The target is a carotenoid oxygenase family protein from Synechococcales.

Target sequence: GERCCEFATVHPRRQGRRHRCVWMAVAQRETGNGPLQAIEKLDMDTGRRWTWSAAPRGFVSEPVLVPHPHNAAEDAGWILSLVWNGARRASDVVILRAGDLQLQAVLRLPLAVPHGLHGSWSRRDITPPAP

Starting nanobody, numbered sequentially along the chain: EVQLVESGGGLVQPGGSLRLSCAASGFTISDDVMAWFRQAPGKEREGVSGIFIYYGSTYYADSVKGRFTISSDNAKNTVYLQMNSLRPEDTAVYYCARPSGLLWIAGIEGYYGYWGKGTLVTVSS

Predicted structure:
Amino acid sequence: GERCCEFATVHPRRQGRRHRCVWMAVAQRETGNGPLQAIEKLDMDTGRRWTWSAAPRGFVSEPVLVPHPHNAAEDAGWILSLVWNGARRASDVVILRAGDLQLQAVLRLPLAVPHGLHGSWSRRDITPPAP
Amino acid sequence: EVQLVESGGGLVQPGGSLRLSCAASGFTISDDVMAWFRQAPGKEREGVSGIFIYYGSTYYADSVKGRFTISSDNAKNTVYLQMNSLRPEDTAVYYCARPSGLLWIAGIEGYYGYWGKGTLVTVSS
Repeated sequence: GERCCEFATVHPRRQGRRHRCVWMAVAQRETGNGPLQAIEKLDMDTGRRWTWSAAPRGFVSEPVLVPHPHNAAEDAGWILSLVWNGARRASDVVILRAGDLQLQAVLRLPLAVPHGLHGSWSRRDITPPAP
Repeated sequence: EVQLVESGGGLVQPGGSLRLSCAASGFTISDDVMAWFRQAPGKEREGVSGIFIYYGSTYYADSVKGRFTISSDNAKNTVYLQMNSLRPEDTAVYYCARPSGLLWIAGIEGYYGYWGKGTLVTVSS
């Protein structure tokens, strides 16, 4: 079966061109519909997948790719997603390494941020999370 | 008062295993981020692993990924680090840590304001 997914994102230099890597918000279950609780990376050449899950109690928004400023590889950089946190009635921003979706940082916002309807990213410089 | 108390360190041969524990008091870990750092003799303290407990989401330094597993037991207010396939380079004082603000960054000690006293792990043949 196929996993429900939304909000596919590719490297900005690959929009409208051939791309290898795609990141998307997906339902936790491998088949059927469900709330979007995970981020998935797909390598379209090999079919390999990586997944980061906020389940069972987190709900993800569209992933945003921030390219690495010094590494041009298609999957070098970070993936950002807003995650609803019901216990705090507020959102978190999670930051994942784009290549393997390992969690790198979390910013716990003091308020809820509505999830976006679609994603985009800027070509301006992006400062990495401060040490 | 927030306190973090590590235990489970000791002397072990290469290839062996240890489980470290971090008992937390003064706060509830269930919605928090908890992390393990280590400091080898003569080196700077480095991040080892972390967990955002609400999501069960984990971080591992590349040097320990596949060998170490972080976990939590919310009922005991305790975080664990299961260390398998230990190597001499894993010898260090291991510290449990908690962030002091809204931002957690894996492996960056400046974002952690609450620390235990550490537990020594020695891997030697």

All structures and changes in binding described here come from computation, not measurement.

## Candidate 1

What does S100G/L102E/A106V, in CDR3, do to the starting nanobody?

It gives a predicted gain and becomes the reference. Binder E102 keeps leucine's backbone hydrogen bond to target R108 and adds packing and a salt bridge. Binder V106 contacts target Q104 as alanine does, and position 100 has no lasting contact either way. The charge pair may help, but the three replacements cannot be credited separately.

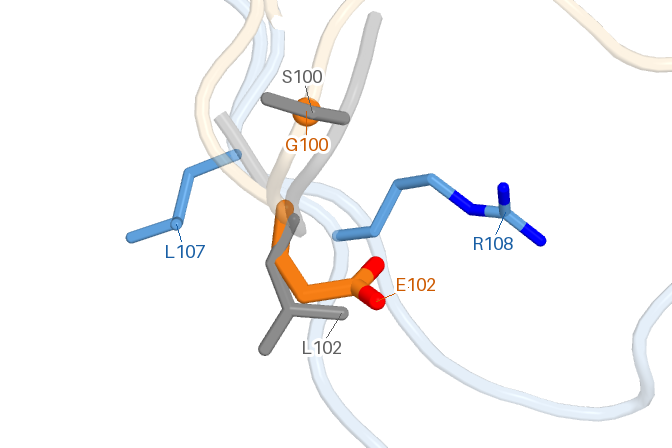
L102E and S100G with target L107 and R108; old side chains are gray, new ones orange and target residues blue. Throughout, dashed lines are the polar contacts of just the one model drawn; only those that persist from model to model count as bonds in the text.

## Candidate 2

How does I53L/E102L/V106A compare with this reference?

It is predicted to bind more weakly. Binder position 102 loses its packing and salt bridge with target R108, while position 106 keeps its contacts with target Q104. Position 53, in CDR2, holds no steady contact before or after. Undoing two earlier replacements may explain the loss, though I53L could also contribute.

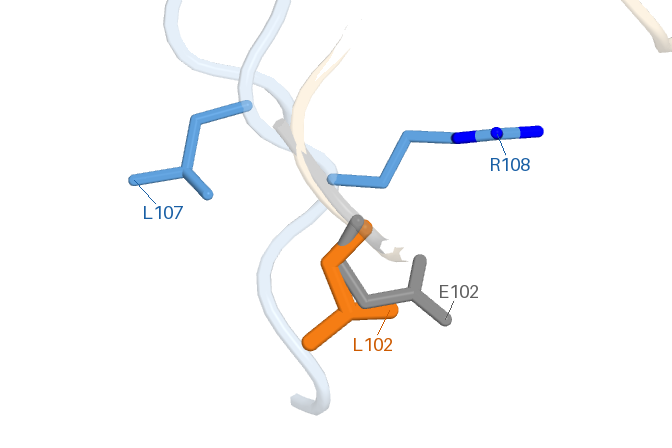
E102L beside target L107 and R108.

## Candidate 3

What happens when Y54F removes a hydroxyl from CDR2?

Predicted binding is stronger, and F54 joins the reference. The tyrosine hydrogen-bonds to target N85 and the backbone of R57 and G86. Phenylalanine gives up those bonds, still rests against target R57, N85 and A87, and adds G58. The ring's fit seems to matter more than the bonds, which may not repay the cost of stripping water from the hydroxyl.

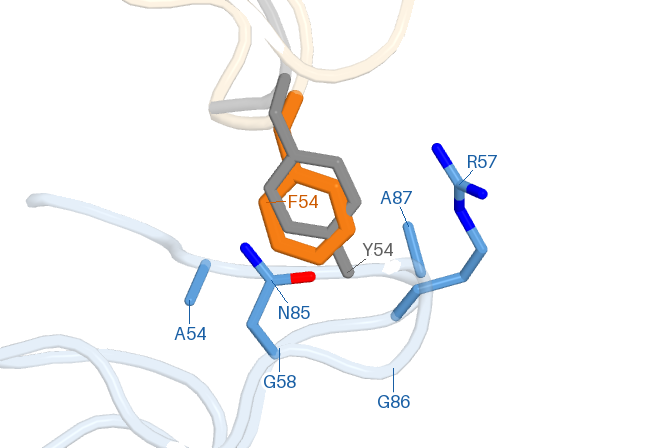
Y54F among target R57, G58, N85, G86 and A87.

## Candidate 4

What is the effect of L103G in the binder's CDR3?

The predicted effect is negative. The leucine lies against target L107, whereas glycine only grazes target V106 and L107. Losing this hydrophobic contact is a likely cause, and glycine may also loosen a stretch that pairs with the target's backbone.

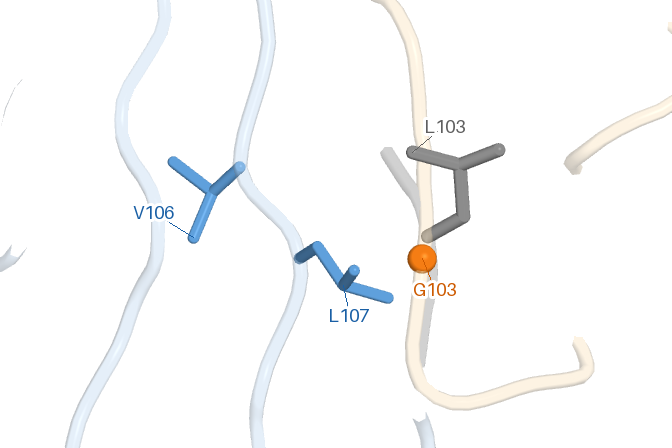
L103G next to target V106 and L107.

## Candidate 5

How does the binder respond to V106T?

The result is a large predicted loss. The valine packs against target Q104 and shares a backbone hydrogen bond with it. Threonine has a similar shape but trades a methyl for a hydroxyl, so polarity may be unwelcome here. The variant cannot be placed reliably on the target, leaving no new contacts to test that idea.

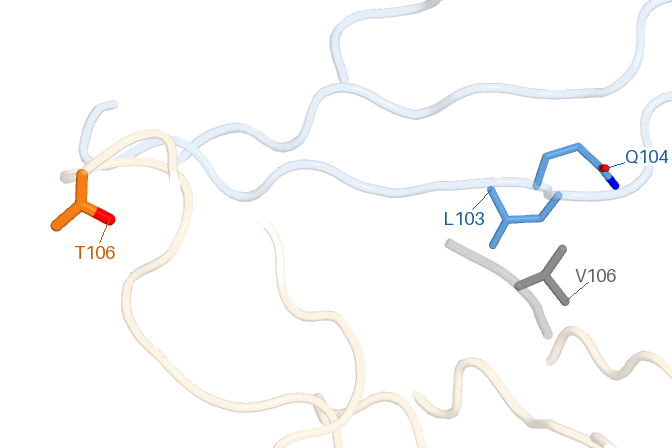
V106T, overlaid on the reference's pose, with target L103 and Q104.

## Candidate 6

What follows when F54E puts an acid near target R57?

The candidate is predicted to bind much more weakly. Glutamate keeps the contact with target A87, loses those with R57, G58 and N85, and forms no salt bridge. Binder Y55 also loses target V94. Despite the nearby arginine, this spot appears to suit a broad ring better than a charge.

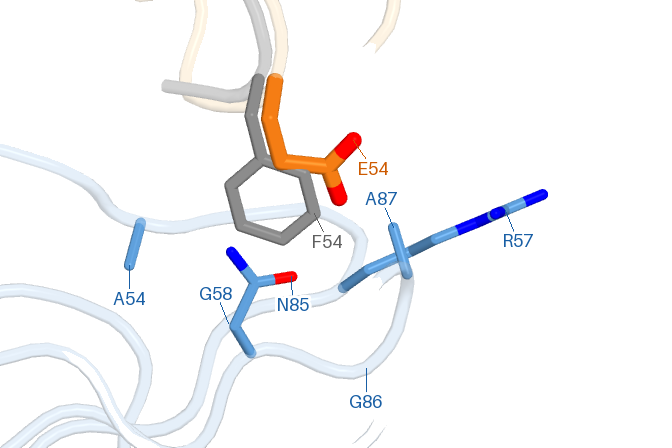
F54E among target R57, G58, N85 and A87.

## Candidate 7

Does Y59T, in CDR2, change anything?

Predicted binding is about the same, and the reference keeps Y59. The tyrosine has no persistent contact, and threonine only brushes target L103, so there seems to be little at stake.

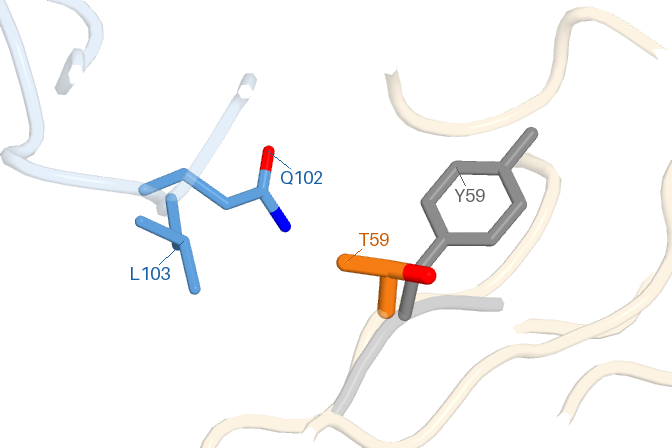
Y59T near target Q102 and L103.

## Candidate 8

What does S30A do in CDR1?

It is computed to be neutral and is not carried forward. Neither serine nor alanine engages the target steadily, so removing the hydroxyl breaks no bond across the interface.

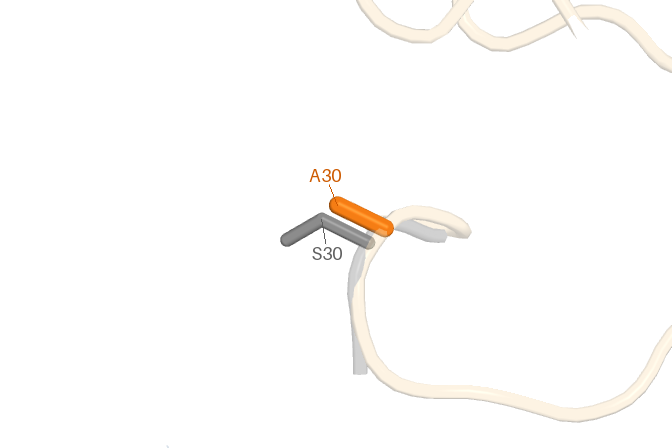
S30A, with no target residue close enough to draw.

## Candidate 9

How does F54P fare?

It is computed to be unfavorable. The ring's packing against target R57, G58, N85 and A87 shrinks to a glancing touch on N85. Binder F52 and Y55 each gain some contacts and lose others, apparently without compensating. Proline also restricts the backbone, but the missing ring is what it shares with F54E.

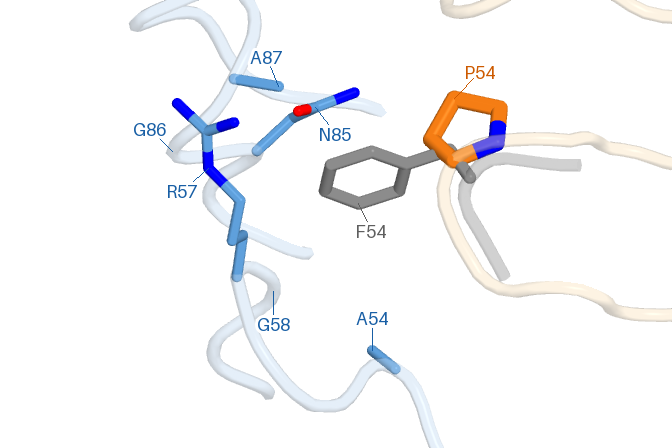
F54P among target R57, G58, N85 and A87.

## Candidate 10

What if E102D shortens the acid in CDR3?

Predicted binding is essentially unchanged, and E102 stays. Both residues pack against target R108 and bond to its backbone, and neither shows a salt bridge in this comparison. The exact reach of the side chain seems unimportant.

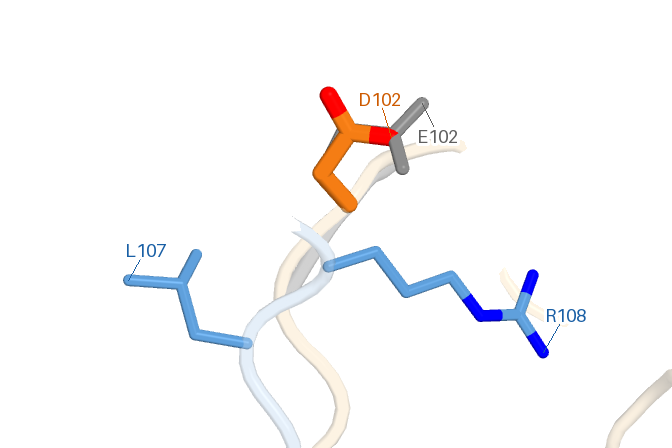
E102D beside target L107 and R108.

## Candidate 11

What comes of S57G in CDR2?

It brings a predicted loss. The serine hydrogen-bonds to target W52 and sits against target L103, and glycine does neither. Binder Y55 picks up target L103, but binder W104 loses both that residue and target A105. Small as it is, the serine appears to help secure this loop.

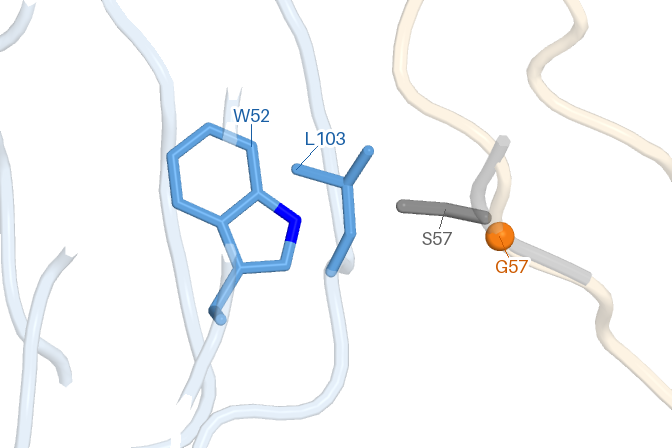
S57G with target W52 and L103.

## Candidate 12

How does F52H/F54Y/Y55N, all in CDR2, compare with the reference?

Predicted binding is far weaker. Binder H52 retains the packing against target L103 and V106, but Y54 keeps only target N85. Binder Y55 spans target W52, A54, V83 and V94 and hydrogen-bonds to D92, whereas asparagine reaches only target A54 and the backbone of S53. That lost packing is a plausible cause, though it is not isolated, and F54Y also reverses an earlier gain.

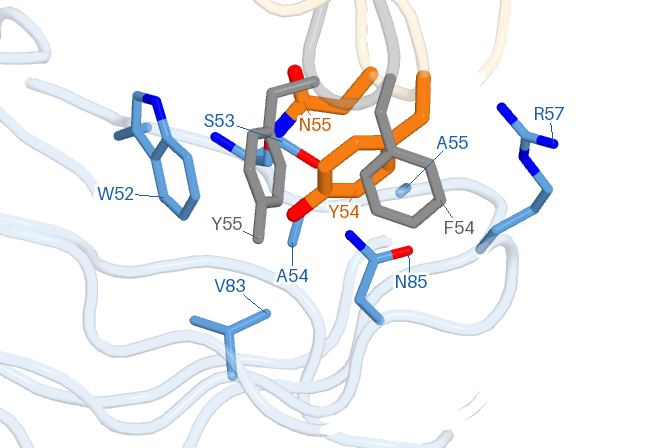
Y55N and F54Y with target W52, S53, A54, R57, V83 and N85.

## Candidate 13

What does V33L do in CDR1?

The candidate is predicted to bind more tightly and becomes the reference. Direct contacts do not explain this: valine just skims target R108, and leucine has no steady partner. Elsewhere, binder F52 gains target A105 and binder Y55 gains target L103 and V106, while binder W104 loses target L103 and A105. The larger side chain may act by repositioning neighboring loops.

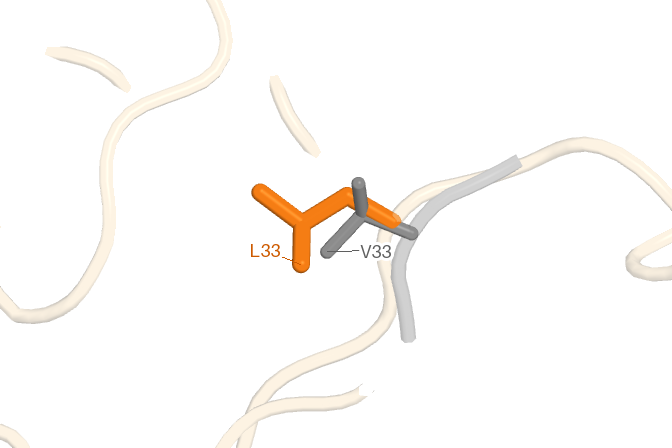
V33L, with no target residue near enough to show.

## Candidate 14

What happens when F52L swaps a binder ring for an aliphatic side chain?

The predicted effect is strongly negative. Phenylalanine covers target L103, A105 and V106, while leucine reaches only L103. Binder Y55 also loses target L103 and V106, and binder D31 loses its salt bridge to target R57. Hydrophobicity alone seems insufficient; a flat ring may both cover this surface and support its neighbors.

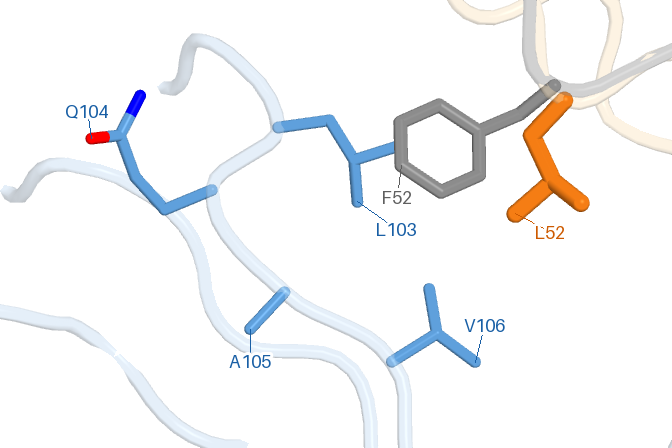
F52L against target L103, Q104, A105 and V106.

## Candidate 15

Does S30N alter the binder's prospects?

There is no appreciable predicted change, so S30 remains. Like serine and alanine, asparagine finds no lasting partner on the target. Binder F52 loses its contact with target A105 at no evident cost.

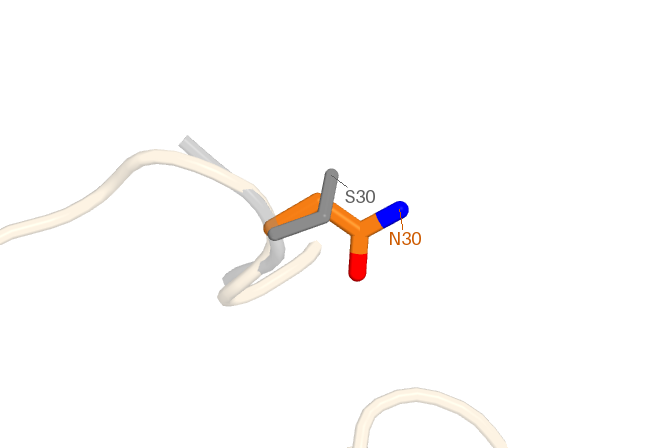
S30N, with no target residue within drawing range.

## Candidate 16

What if Y59K adds a positive charge to CDR2?

The predicted effect is neutral, and the reference stands. Tyrosine scarcely reaches target Q102, while lysine hydrogen-bonds to target Q104. Meanwhile binder V106 loses its backbone bond and packing with that glutamine, so the changes may offset each other.

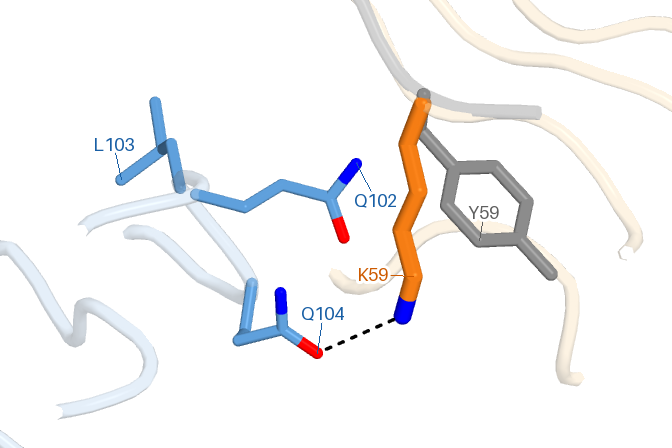
Y59K near target Q102, L103 and Q104.

## Candidate 17

How does the binder fare with Y55D/T58D/L103R?

The combination is computed to be highly unfavorable. In the reference, binder Y55 sits in a mostly hydrophobic patch and bonds to target D92, binder T58 makes a backbone hydrogen bond with target Q102, and binder L103 meets target L107. The variant has no dependable modelled placement. Charges on nonpolar surfaces and an acid near target D92 could both hurt, but no single replacement can be blamed.

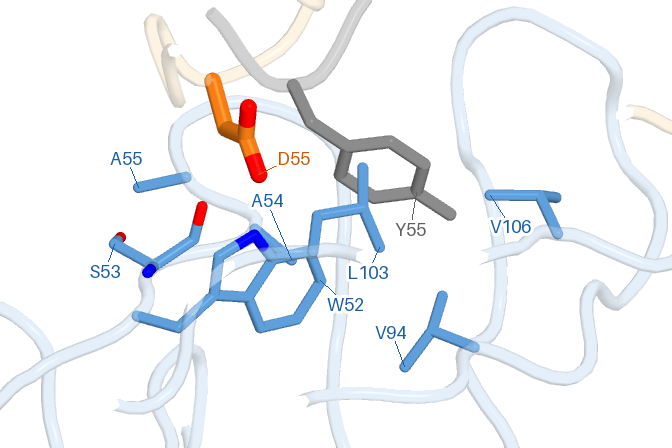
Y55D with target W52, A54, V94, L103 and V106.

## Candidate 18

What does E102L do on its own?

Predicted binding holds level, and E102 is retained. Leucine loses the salt bridge to target R108 but keeps the backbone bond and packing. Binder D31 switches its salt bridge from target R57 to R108, perhaps compensating. The charge at 102 looks dispensable here, which weakens it as the explanation for candidates 1 and 2.

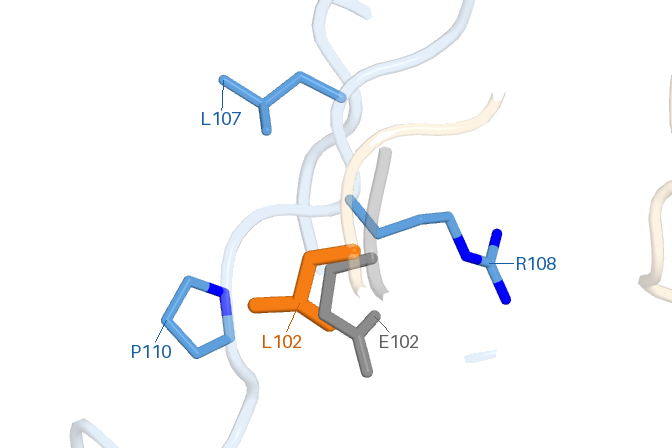
E102L with target L107, R108 and P110.

## What this target wants

Candidate 13 is the best design overall. It carries V33L/Y54F/S100G/L102E/A106V, with a confidently modelled interface and a large predicted gain over the start.

Final sequence: EVQLVESGGGLVQPGGSLRLSCAASGFTISDDLMAWFRQAPGKEREGVSGIFIFYGSTYYADSVKGRFTISSDNAKNTVYLQMNSLRPEDTAVYYCARPGGELWIVGIEGYYGYWGKGTLVTVSS

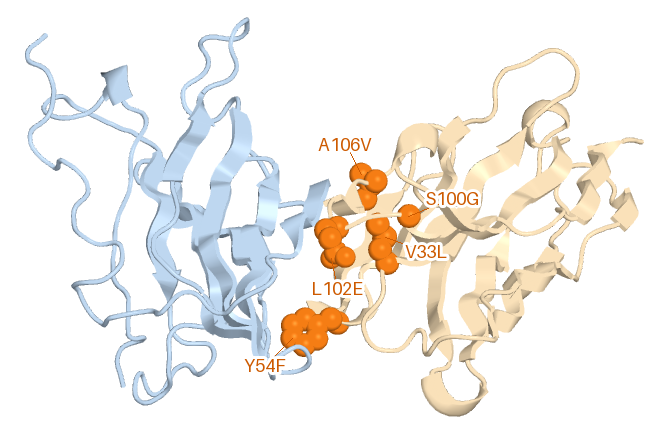
The final complex, with the target pale blue, the binder pale orange and side chains that differ from the start as orange spheres.

The predictions favor an aromatic CDR2. Binder F52 covers target L103, A105 and V106, and binder F54 lies against target R57, G58, N85 and A87, where phenylalanine outperforms tyrosine. Binder Y55 fills the patch around target W52, V83 and V94 while bonding to D92, although it is never replaced alone. Serine at binder position 57 supplies a hydrogen bond to target W52.

In CDR3, they favor backbone pairing of binder positions 102, 104 and 106 with target R108, V106 and Q104, along with nonpolar side chains at binder 103 and 106, here leucine and valine. Leucine at binder 33 helps, apparently indirectly, while positions 30, 59 and 102 tolerate the single replacements tried.

The predictions argue against removing the binder's rings at 52 or 54, placing glycine at 57 or 103, putting threonine at 106, or introducing charges at 55, 58 and 103 together.